Side-chain swaps in an antibody Fv against an MqsA family antitoxin

The starting design is an antibody Fv that sits on a bacterial MqsA family antitoxin, from a type II toxin-antitoxin system, mainly through its heavy chain. All structures here are computed, and every change in binding is a prediction rather than a measurement.

Target sequence: MKCVICKQGQTHSGMTSVILERGKTTVVIKDVPAEVCENCGEYYLSEEVTEKVQELAEQAVRHGVEIEVLRYAA

Starting design: VH: EVQLVQSGAEVKKPGASVKVSCKASGYYITLSLTHWVRQAPGQGLEWIGGILSRSDRTIYRRKFQGRVTMTADTSTSTVYMELSSLRSEDTAVYYCARQHLFHLDYWGQGTLVTVSS VL: DVQVTQSPSSLSASVGDRVTITCRSSQSLLDDDGKNLLSWYLHKPGKAPQLLIYEASNRASGVPDRFSGSGSGTDFTLTISSLQPEDFATYYCMQGYTSETTFGQGTKVEIK

H: and L: mark the binder's heavy and light chains, and target residues carry no prefix. Numbering is sequential along each chain and follows no antibody scheme.

CDR-H1 lies against a target strand (Leu20 to Arg22) and a helix bearing Gln54, Ala57 and Glu58. CDR-H2 faces Ile5, Glu42 and Tyr43. CDR-H3 and the light chain meet the N-terminal loop, including Lys2, Val4 and Lys7. Each mutant is made from, and compared with, the parent sequence, meaning the best design so far. Its swaps are carried forward only if it ranks higher.

1. H:p.Tyr28Arg + H:p.Leu33Phe. In CDR-H1, H:Tyr28 spans the strand and helix and hydrogen-bonds to Gln54 and Glu58, while H:Leu33 touches Ile5. The mutant is a far poorer predicted binder. It cannot be placed reliably on the target, so its contacts are unknown and neither swap can be singled out.

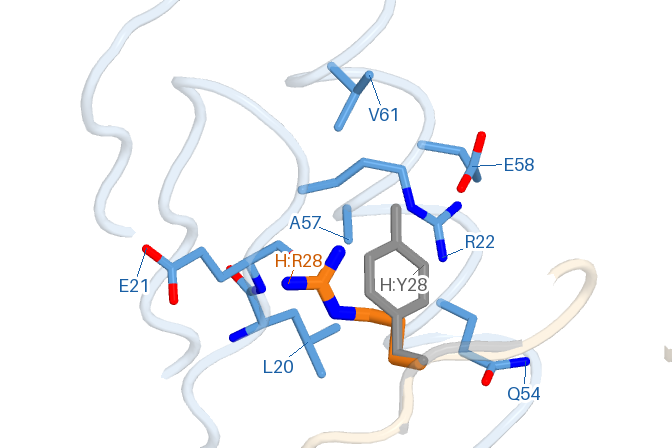
H:p.Tyr28Arg is overlaid on the parent's pose near Leu20, Arg22, Gln54 and Glu58, with the old side chain gray, the new one orange and target residues blue. The close-ups each come from a single predicted structure, whose polar contacts are dashed; the description keeps to bonds found in a majority of the models.

2. H:p.Phe102Met + L:p.Thr98Ser. H:Phe102 in CDR-H3 covers Lys2, Cys3 and Val4, and the backbone of L:Thr98 in CDR-L3 hydrogen-bonds to Lys7. Predicted binding is reduced. Serine keeps the backbone bond, but methionine retains only Val4. A flexible chain probably covers this loop less well than a broad ring.

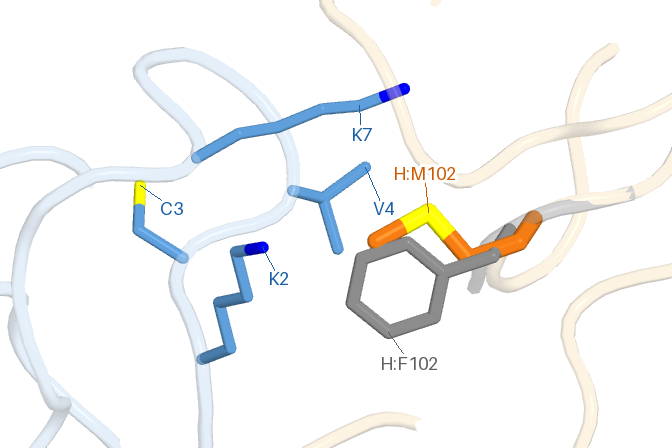
H:p.Phe102Met is shown with Lys2, Cys3, Val4 and Lys7.

3. H:p.Thr30Ser + L:p.Thr101Asp. H:Thr30 in CDR-H1 only grazes Ile19 and Leu20, as L:Thr101 in CDR-L3 does Lys7. Predicted binding is improved, and both swaps enter the parent sequence. Serine hydrogen-bonds to the Ile19 backbone, aspartate forms a salt bridge with Lys7, and H:Ser55 gains a bond to Glu42. Turning marginal contacts into matched polar pairs plausibly helps, though the credit cannot be divided.

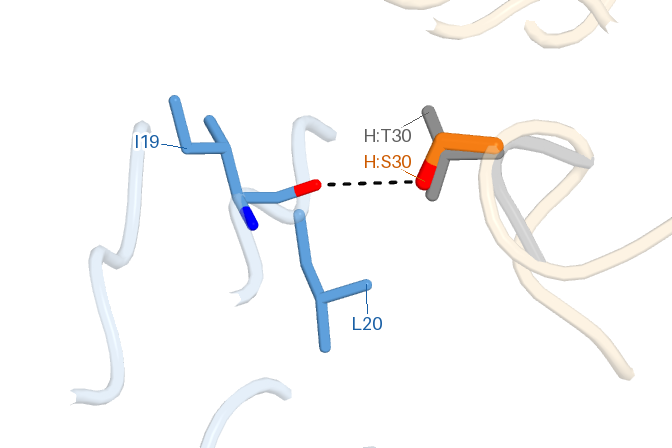
H:p.Thr30Ser is shown beside Ile19 and Leu20.

4. H:p.Arg54Tyr + H:p.Ser55Thr + H:p.Phe102His. In CDR-H2, H:Arg54 pairs with Glu42, leans on Tyr43 and bonds to its backbone. H:Ser55 also bonds to Glu42, and H:Phe102 covers Lys2 to Val4. The calculation disfavors this mutant. Tyrosine rests against Ile19 and Tyr43 without the salt bridge, threonine hardly reaches Glu42, and histidine keeps only Val4. Losses at either patch could be responsible.

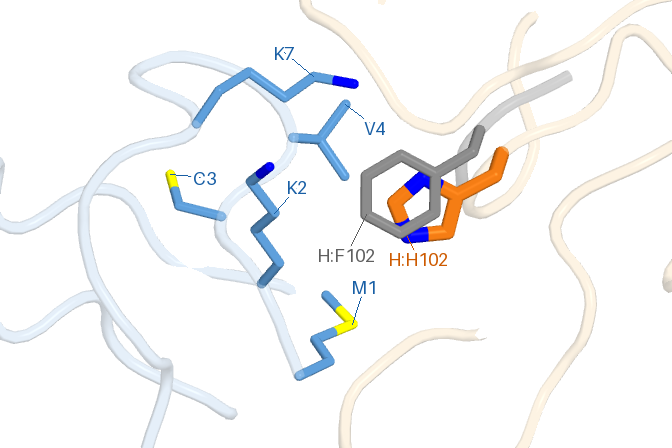
H:p.Phe102His is shown with Met1 to Val4 and Lys7.

5. L:p.Leu30Gln + L:p.Asp32Ser. In CDR-L1, L:Leu30 makes no lasting contact, while L:Asp32 hydrogen-bonds to Gln10. Predicted binding is essentially unchanged, and the parent sequence stays. Glutamine is also out of contact, and serine preserves the Gln10 bond, which suggests that this bond needs no negative charge.

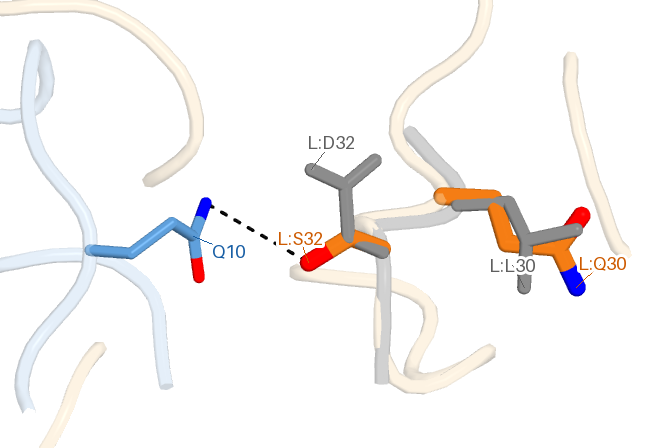
L:p.Leu30Gln + L:p.Asp32Ser are shown with Gln10.

6. H:p.Tyr28Ser + H:p.Arg54Tyr. The original tyrosine bridges strand and helix, and the arginine holds Glu42 and Tyr43. This mutant is far inferior by the score. H:Ser28 keeps just its backbone bond to Gln54, and the bonds from H:Ser30, H:Thr74 and H:Ser75 to the target disappear. H:Tyr54 touches Tyr43 and bonds to Glu42 but brings no charge. Serine seems too small to fill the ring's place, although both swaps may contribute.

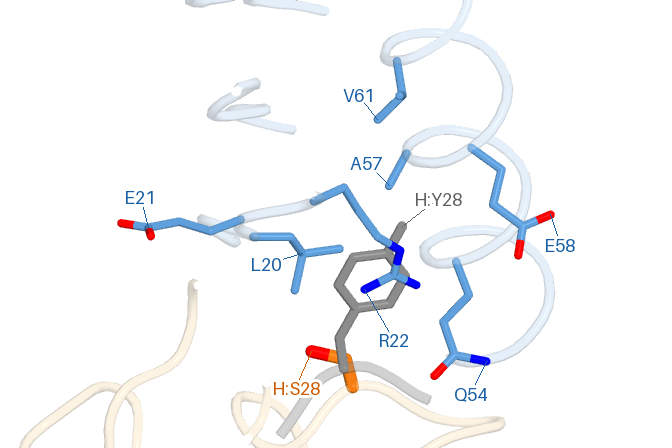
H:p.Tyr28Ser is shown among Leu20, Arg22, Gln54 and Glu58.

7. H:p.Phe102Gly + L:p.Thr98Gln. The phenylalanine lies over Lys2 to Val4, and the threonine backbone bonds to Lys7. The result is a poorer predicted binder. Neither new residue keeps a stable contact, and H:Gln99 and H:Leu101 let go of Val4 and Met1. Removing the ring and adding glycine's flexibility may loosen CDR-H3, on top of the lost Lys7 bond.

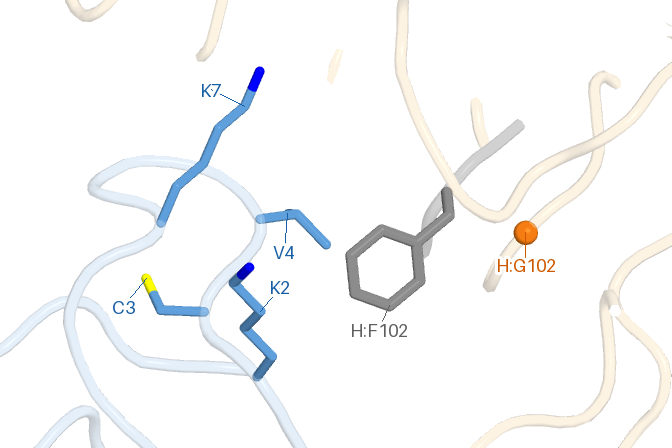
H:p.Phe102Gly is shown against Lys2, Cys3, Val4 and Lys7.

8. H:p.Tyr28Glu + H:p.Leu52Arg + H:p.Phe102Val. H:Tyr28 occupies the strand and helix site, H:Leu52 in CDR-H2 touches Ile5 and Glu42, and H:Phe102 covers the N-terminal loop. Predicted binding is greatly reduced. Glutamate pairs with Arg22 and arginine with Glu42, but valine reaches only Met1, the pose shifts, and several hydrogen bonds are lost. The new salt bridges apparently cannot repay the lost aromatic packing and altered fit.

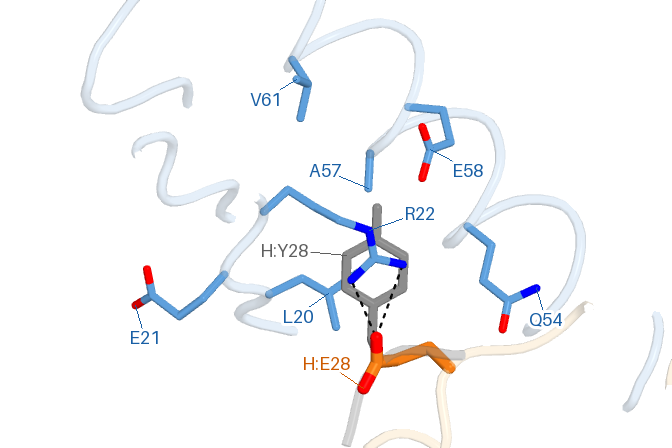
H:p.Tyr28Glu is shown near Glu21, Arg22, Gln54 and Glu58.

9. H:p.Tyr27Arg + L:p.Gly96Leu. In this parent, H:Tyr27 of CDR-H1 brushes Arg22 and Gln54, and the backbone of L:Gly96 in CDR-L3 bonds to Lys7. The mutant is disfavored by the calculation. Arginine settles against Gln54, but leucine loses the Lys7 bond and H:Ser30 loses Ile19. The glycine site may lack room for a side chain, though that swap is not tested alone.

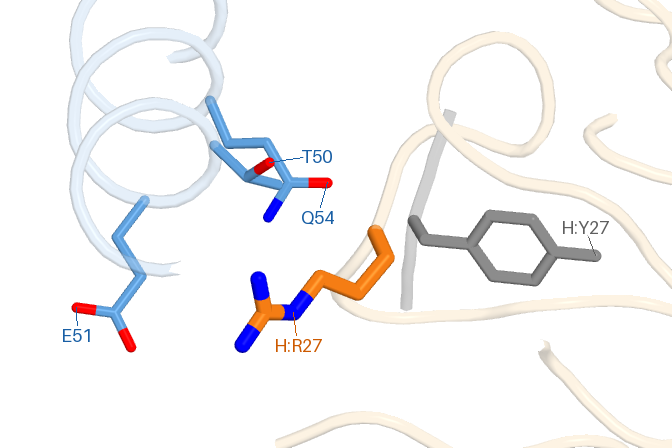
H:p.Tyr27Arg is shown with Thr50, Glu51 and Gln54.

10. H:p.Gln99Tyr + L:p.Ser99Tyr. H:Gln99 in CDR-H3 rests on Val4, and L:Ser99 in CDR-L3 just reaches Lys7. This is a better predicted binder and becomes the parent sequence. H:Tyr99 keeps Val4 and adds a hydrogen bond to Lys7, L:Tyr99 skims Cys6 and Lys7, and H:Leu33 gains contact with Val4. Fuller coverage of the loop is a likely reason, with either tyrosine possibly contributing.

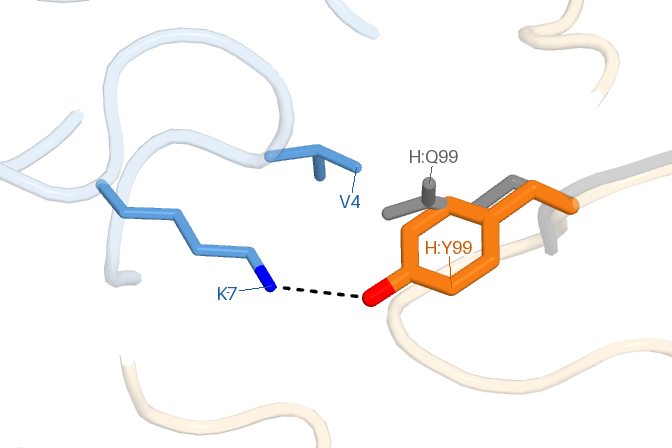
H:p.Gln99Tyr is shown beside Val4 and Lys7.

11. L:p.Asp31Leu + L:p.Tyr99Ser. L:Asp31 in CDR-L1 has no consistent partner, and L:Tyr99 lightly touches Cys6 and Lys7. The score is about level, so neither swap is kept. Leucine lies against Lys2, serine grazes Lys7, and CDR-H3 gains Tyr44, while contacts with Met1 and Gln10 lapse. Both swaps may be nearly neutral, or their effects may cancel.

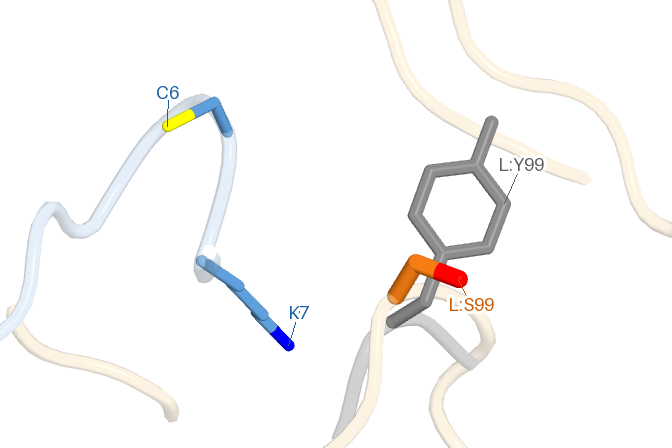
L:p.Tyr99Ser is shown with Cys6 and Lys7.

12. H:p.Tyr28Met + H:p.Arg54Asn. The tyrosine reaches from Leu20 across to Glu58, and the arginine engages Glu42 and Tyr43. Predicted binding is sharply reduced. Methionine retains Leu20, Arg22 and Gln54 but not the hydrogen bonds, and neighboring CDR-H1 contacts fall away. Asparagine scarcely meets Glu42 or Tyr43. Methionine probably imitates the ring only in part, and asparagine lacks arginine's length and charge.

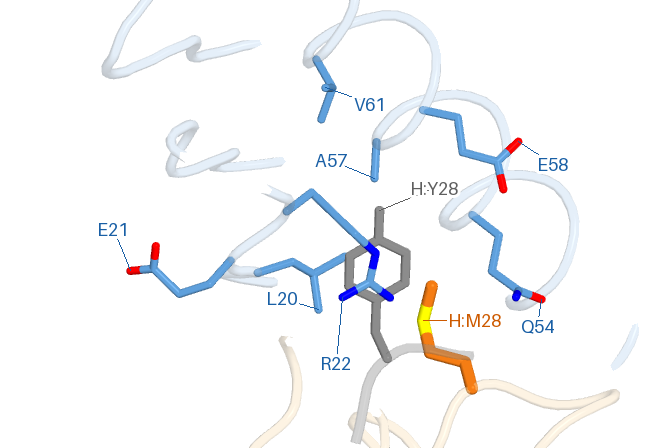
H:p.Tyr28Met is shown among Leu20, Arg22, Gln54 and Glu58.

13. H:p.Leu52Asn + L:p.Asp32Asn. H:Leu52 sits against Ile5 and Glu42, and L:Asp32 bonds to Gln10. The mutant is inferior by the score. H:Asn52 still touches Ile5 and now hydrogen-bonds to Glu42, whereas L:Asn32 loses the Gln10 bond. Burying a polar amide beside Ile5 may cost more than its bond returns, but the light-chain swap could also matter.

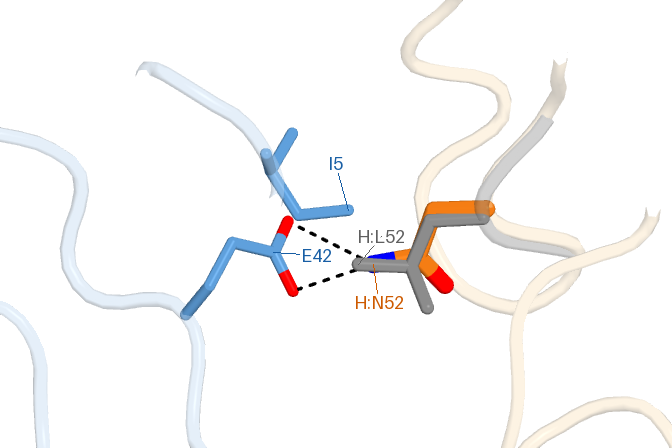
H:p.Leu52Asn is shown with Ile5 and Glu42.

14. H:p.Leu33Pro + H:p.Tyr99Gln + L:p.Asp31Leu. H:Leu33 touches Val4 and Ile5, H:Tyr99 touches Val4 and bonds to Lys7, and L:Asp31 has no regular contact. The calculation favors this mutant, and all its swaps enter the parent sequence. Proline keeps Ile5, the restored glutamine bonds to the Val4 backbone, and leucine meets Lys2. Other contacts are lost, so contacts alone do not explain the gain. Proline may stiffen CDR-H1, and leucine may suit the hydrocarbon stem of Lys2.

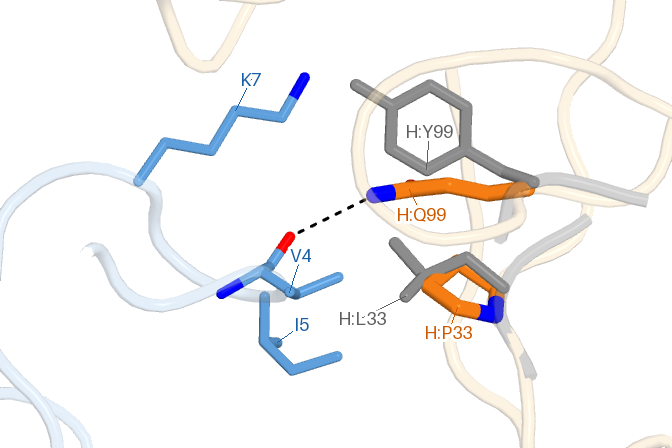
H:p.Leu33Pro + H:p.Tyr99Gln are shown with Val4, Ile5 and Lys7.

15. H:p.Gln99Phe + L:p.Leu37Asp. H:Gln99 bonds to the Val4 backbone, and L:Leu37 in CDR-L1 leans on Lys2. The mutant is a much poorer predicted binder. Neither new residue holds the target, and although CDR-L3 gains contacts, the heavy chain loses contacts with Ile5 and a salt bridge to Glu42. Since tyrosine is tolerated at H:99, ring size alone is an unlikely cause. The missing polar group or the lost leucine packing is more plausible.

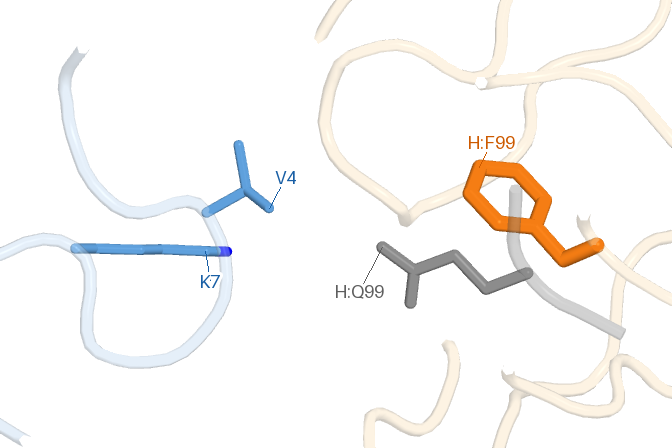
H:p.Gln99Phe is shown near Val4 and Lys7.

16. H:p.Leu31Asp + H:p.Leu52Val + L:p.Tyr99His. H:Leu31 in CDR-H1 contacts Leu20 and Gln54, H:Leu52 contacts Ile5 and Glu42, and L:Tyr99 skims Cys6 to Gln8. The calculation strongly disfavors this combination. Aspartate only brushes Gln54, valine keeps just Ile5, and histidine remains peripheral. H:Tyr28 also loses Leu20 and Glu21, suggesting that a charge beside Leu20 unsettles CDR-H1, whatever the other swaps add.

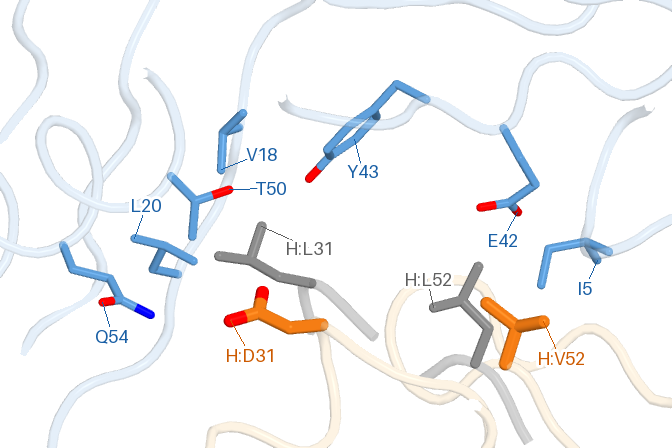
H:p.Leu31Asp + H:p.Leu52Val are shown with Ile5, Leu20, Glu42 and Gln54.

17. H:p.Arg54Gln + L:p.Leu31Lys. H:Arg54 pairs with Glu42 and bonds to the Tyr43 backbone, while L:Leu31 rests against Lys2. Predicted binding is greatly reduced. Glutamine hydrogen-bonds to Glu42 and Tyr43, and the new lysine still touches Lys2. With the partners unchanged, charge is the likely cause: a salt bridge is gone, and like charges now sit together.

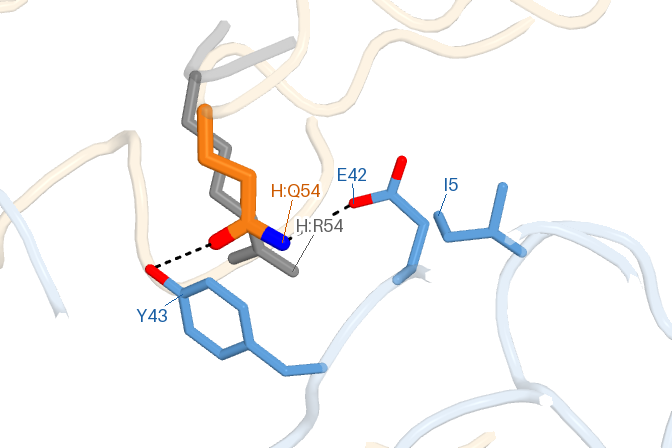
H:p.Arg54Gln is shown beside Ile5, Glu42 and Tyr43.

18. H:p.Leu52Trp + H:p.Leu101Phe + L:p.Thr98Phe. H:Leu52 touches Ile5 and Glu42, H:Leu101 in CDR-H3 holds Tyr44 by packing and a backbone bond, and the L:Thr98 backbone bonds to Lys7. This mutant is far inferior by the score. Tryptophan keeps only Ile5, H:Phe101 leaves Tyr44 and merely grazes Val4, and L:Phe98 preserves its bond. The larger rings may fit poorly where the leucines sit.

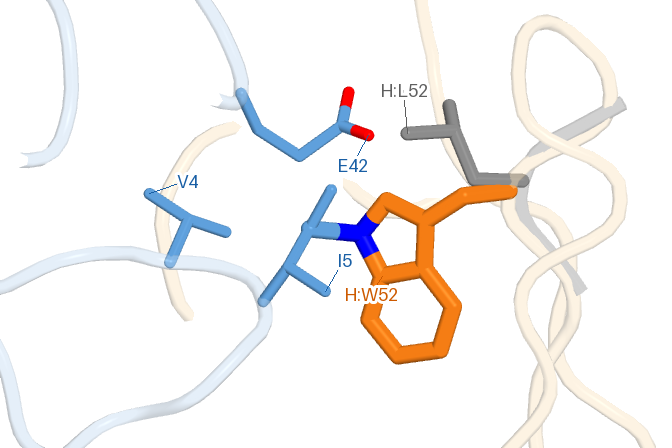
H:p.Leu52Trp is shown with Val4, Ile5 and Glu42.

The best design overall is mutant 14, a far better predicted binder than the start, with a confidently modelled interface. Its net swaps are H:p.Thr30Ser + H:p.Leu33Pro + L:p.Asp31Leu + L:p.Ser99Tyr + L:p.Thr101Asp.

Final design: VH: EVQLVQSGAEVKKPGASVKVSCKASGYYISLSPTHWVRQAPGQGLEWIGGILSRSDRTIYRRKFQGRVTMTADTSTSTVYMELSSLRSEDTAVYYCARQHLFHLDYWGQGTLVTVSS VL: DVQVTQSPSSLSASVGDRVTITCRSSQSLLLDDGKNLLSWYLHKPGKAPQLLIYEASNRASGVPDRFSGSGSGTDFTLTISSLQPEDFATYYCMQGYTYEDTFGQGTKVEIK

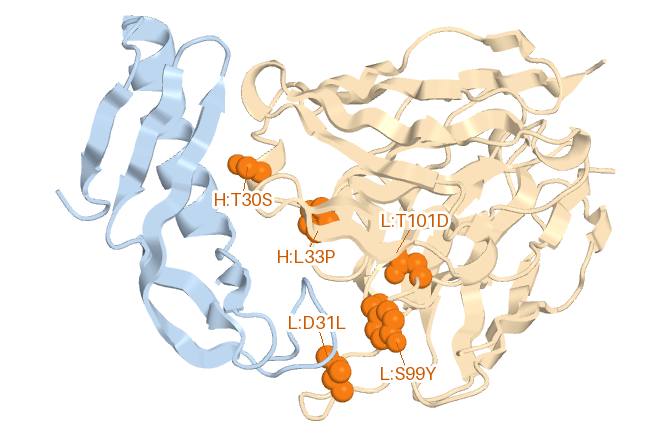
The final complex is shown with the target pale blue, the binder pale orange and side chains that differ from the start as orange spheres.

Because every mutant combines swaps, the preferences at single positions are inferences. At the target's strand and helix, the predictions favor tyrosine at H:28, offering both a broad ring and a hydroxyl, supported by nonpolar H:Leu31 and small, hydrogen-bonding H:Ser30. Around Glu42 they favor the long, positive side chains of H:Arg54 and H:Arg57, with H:Ser55 as a further donor and medium-sized H:Leu52 against Ile5.

Along the N-terminal loop, the predictions favor the ring of H:Phe102, compact H:Pro33 and a side chain able to hydrogen-bond at H:99, with H:Leu101 reaching to Tyr44. The loop's lysines are met differently: Lys2 by leucines at L:31 and L:37, and Lys7 by the charge of L:Asp101 and the backbones of L:Gly96 and L:Thr98.

The calculations argue against replacing H:Tyr28, H:Leu52, H:Arg54 or H:Phe102, against putting charges where leucines meet the target, and against adding bulk at L:96 or H:101. A new salt bridge or hydrogen bond appears most useful when it leaves the existing packing intact.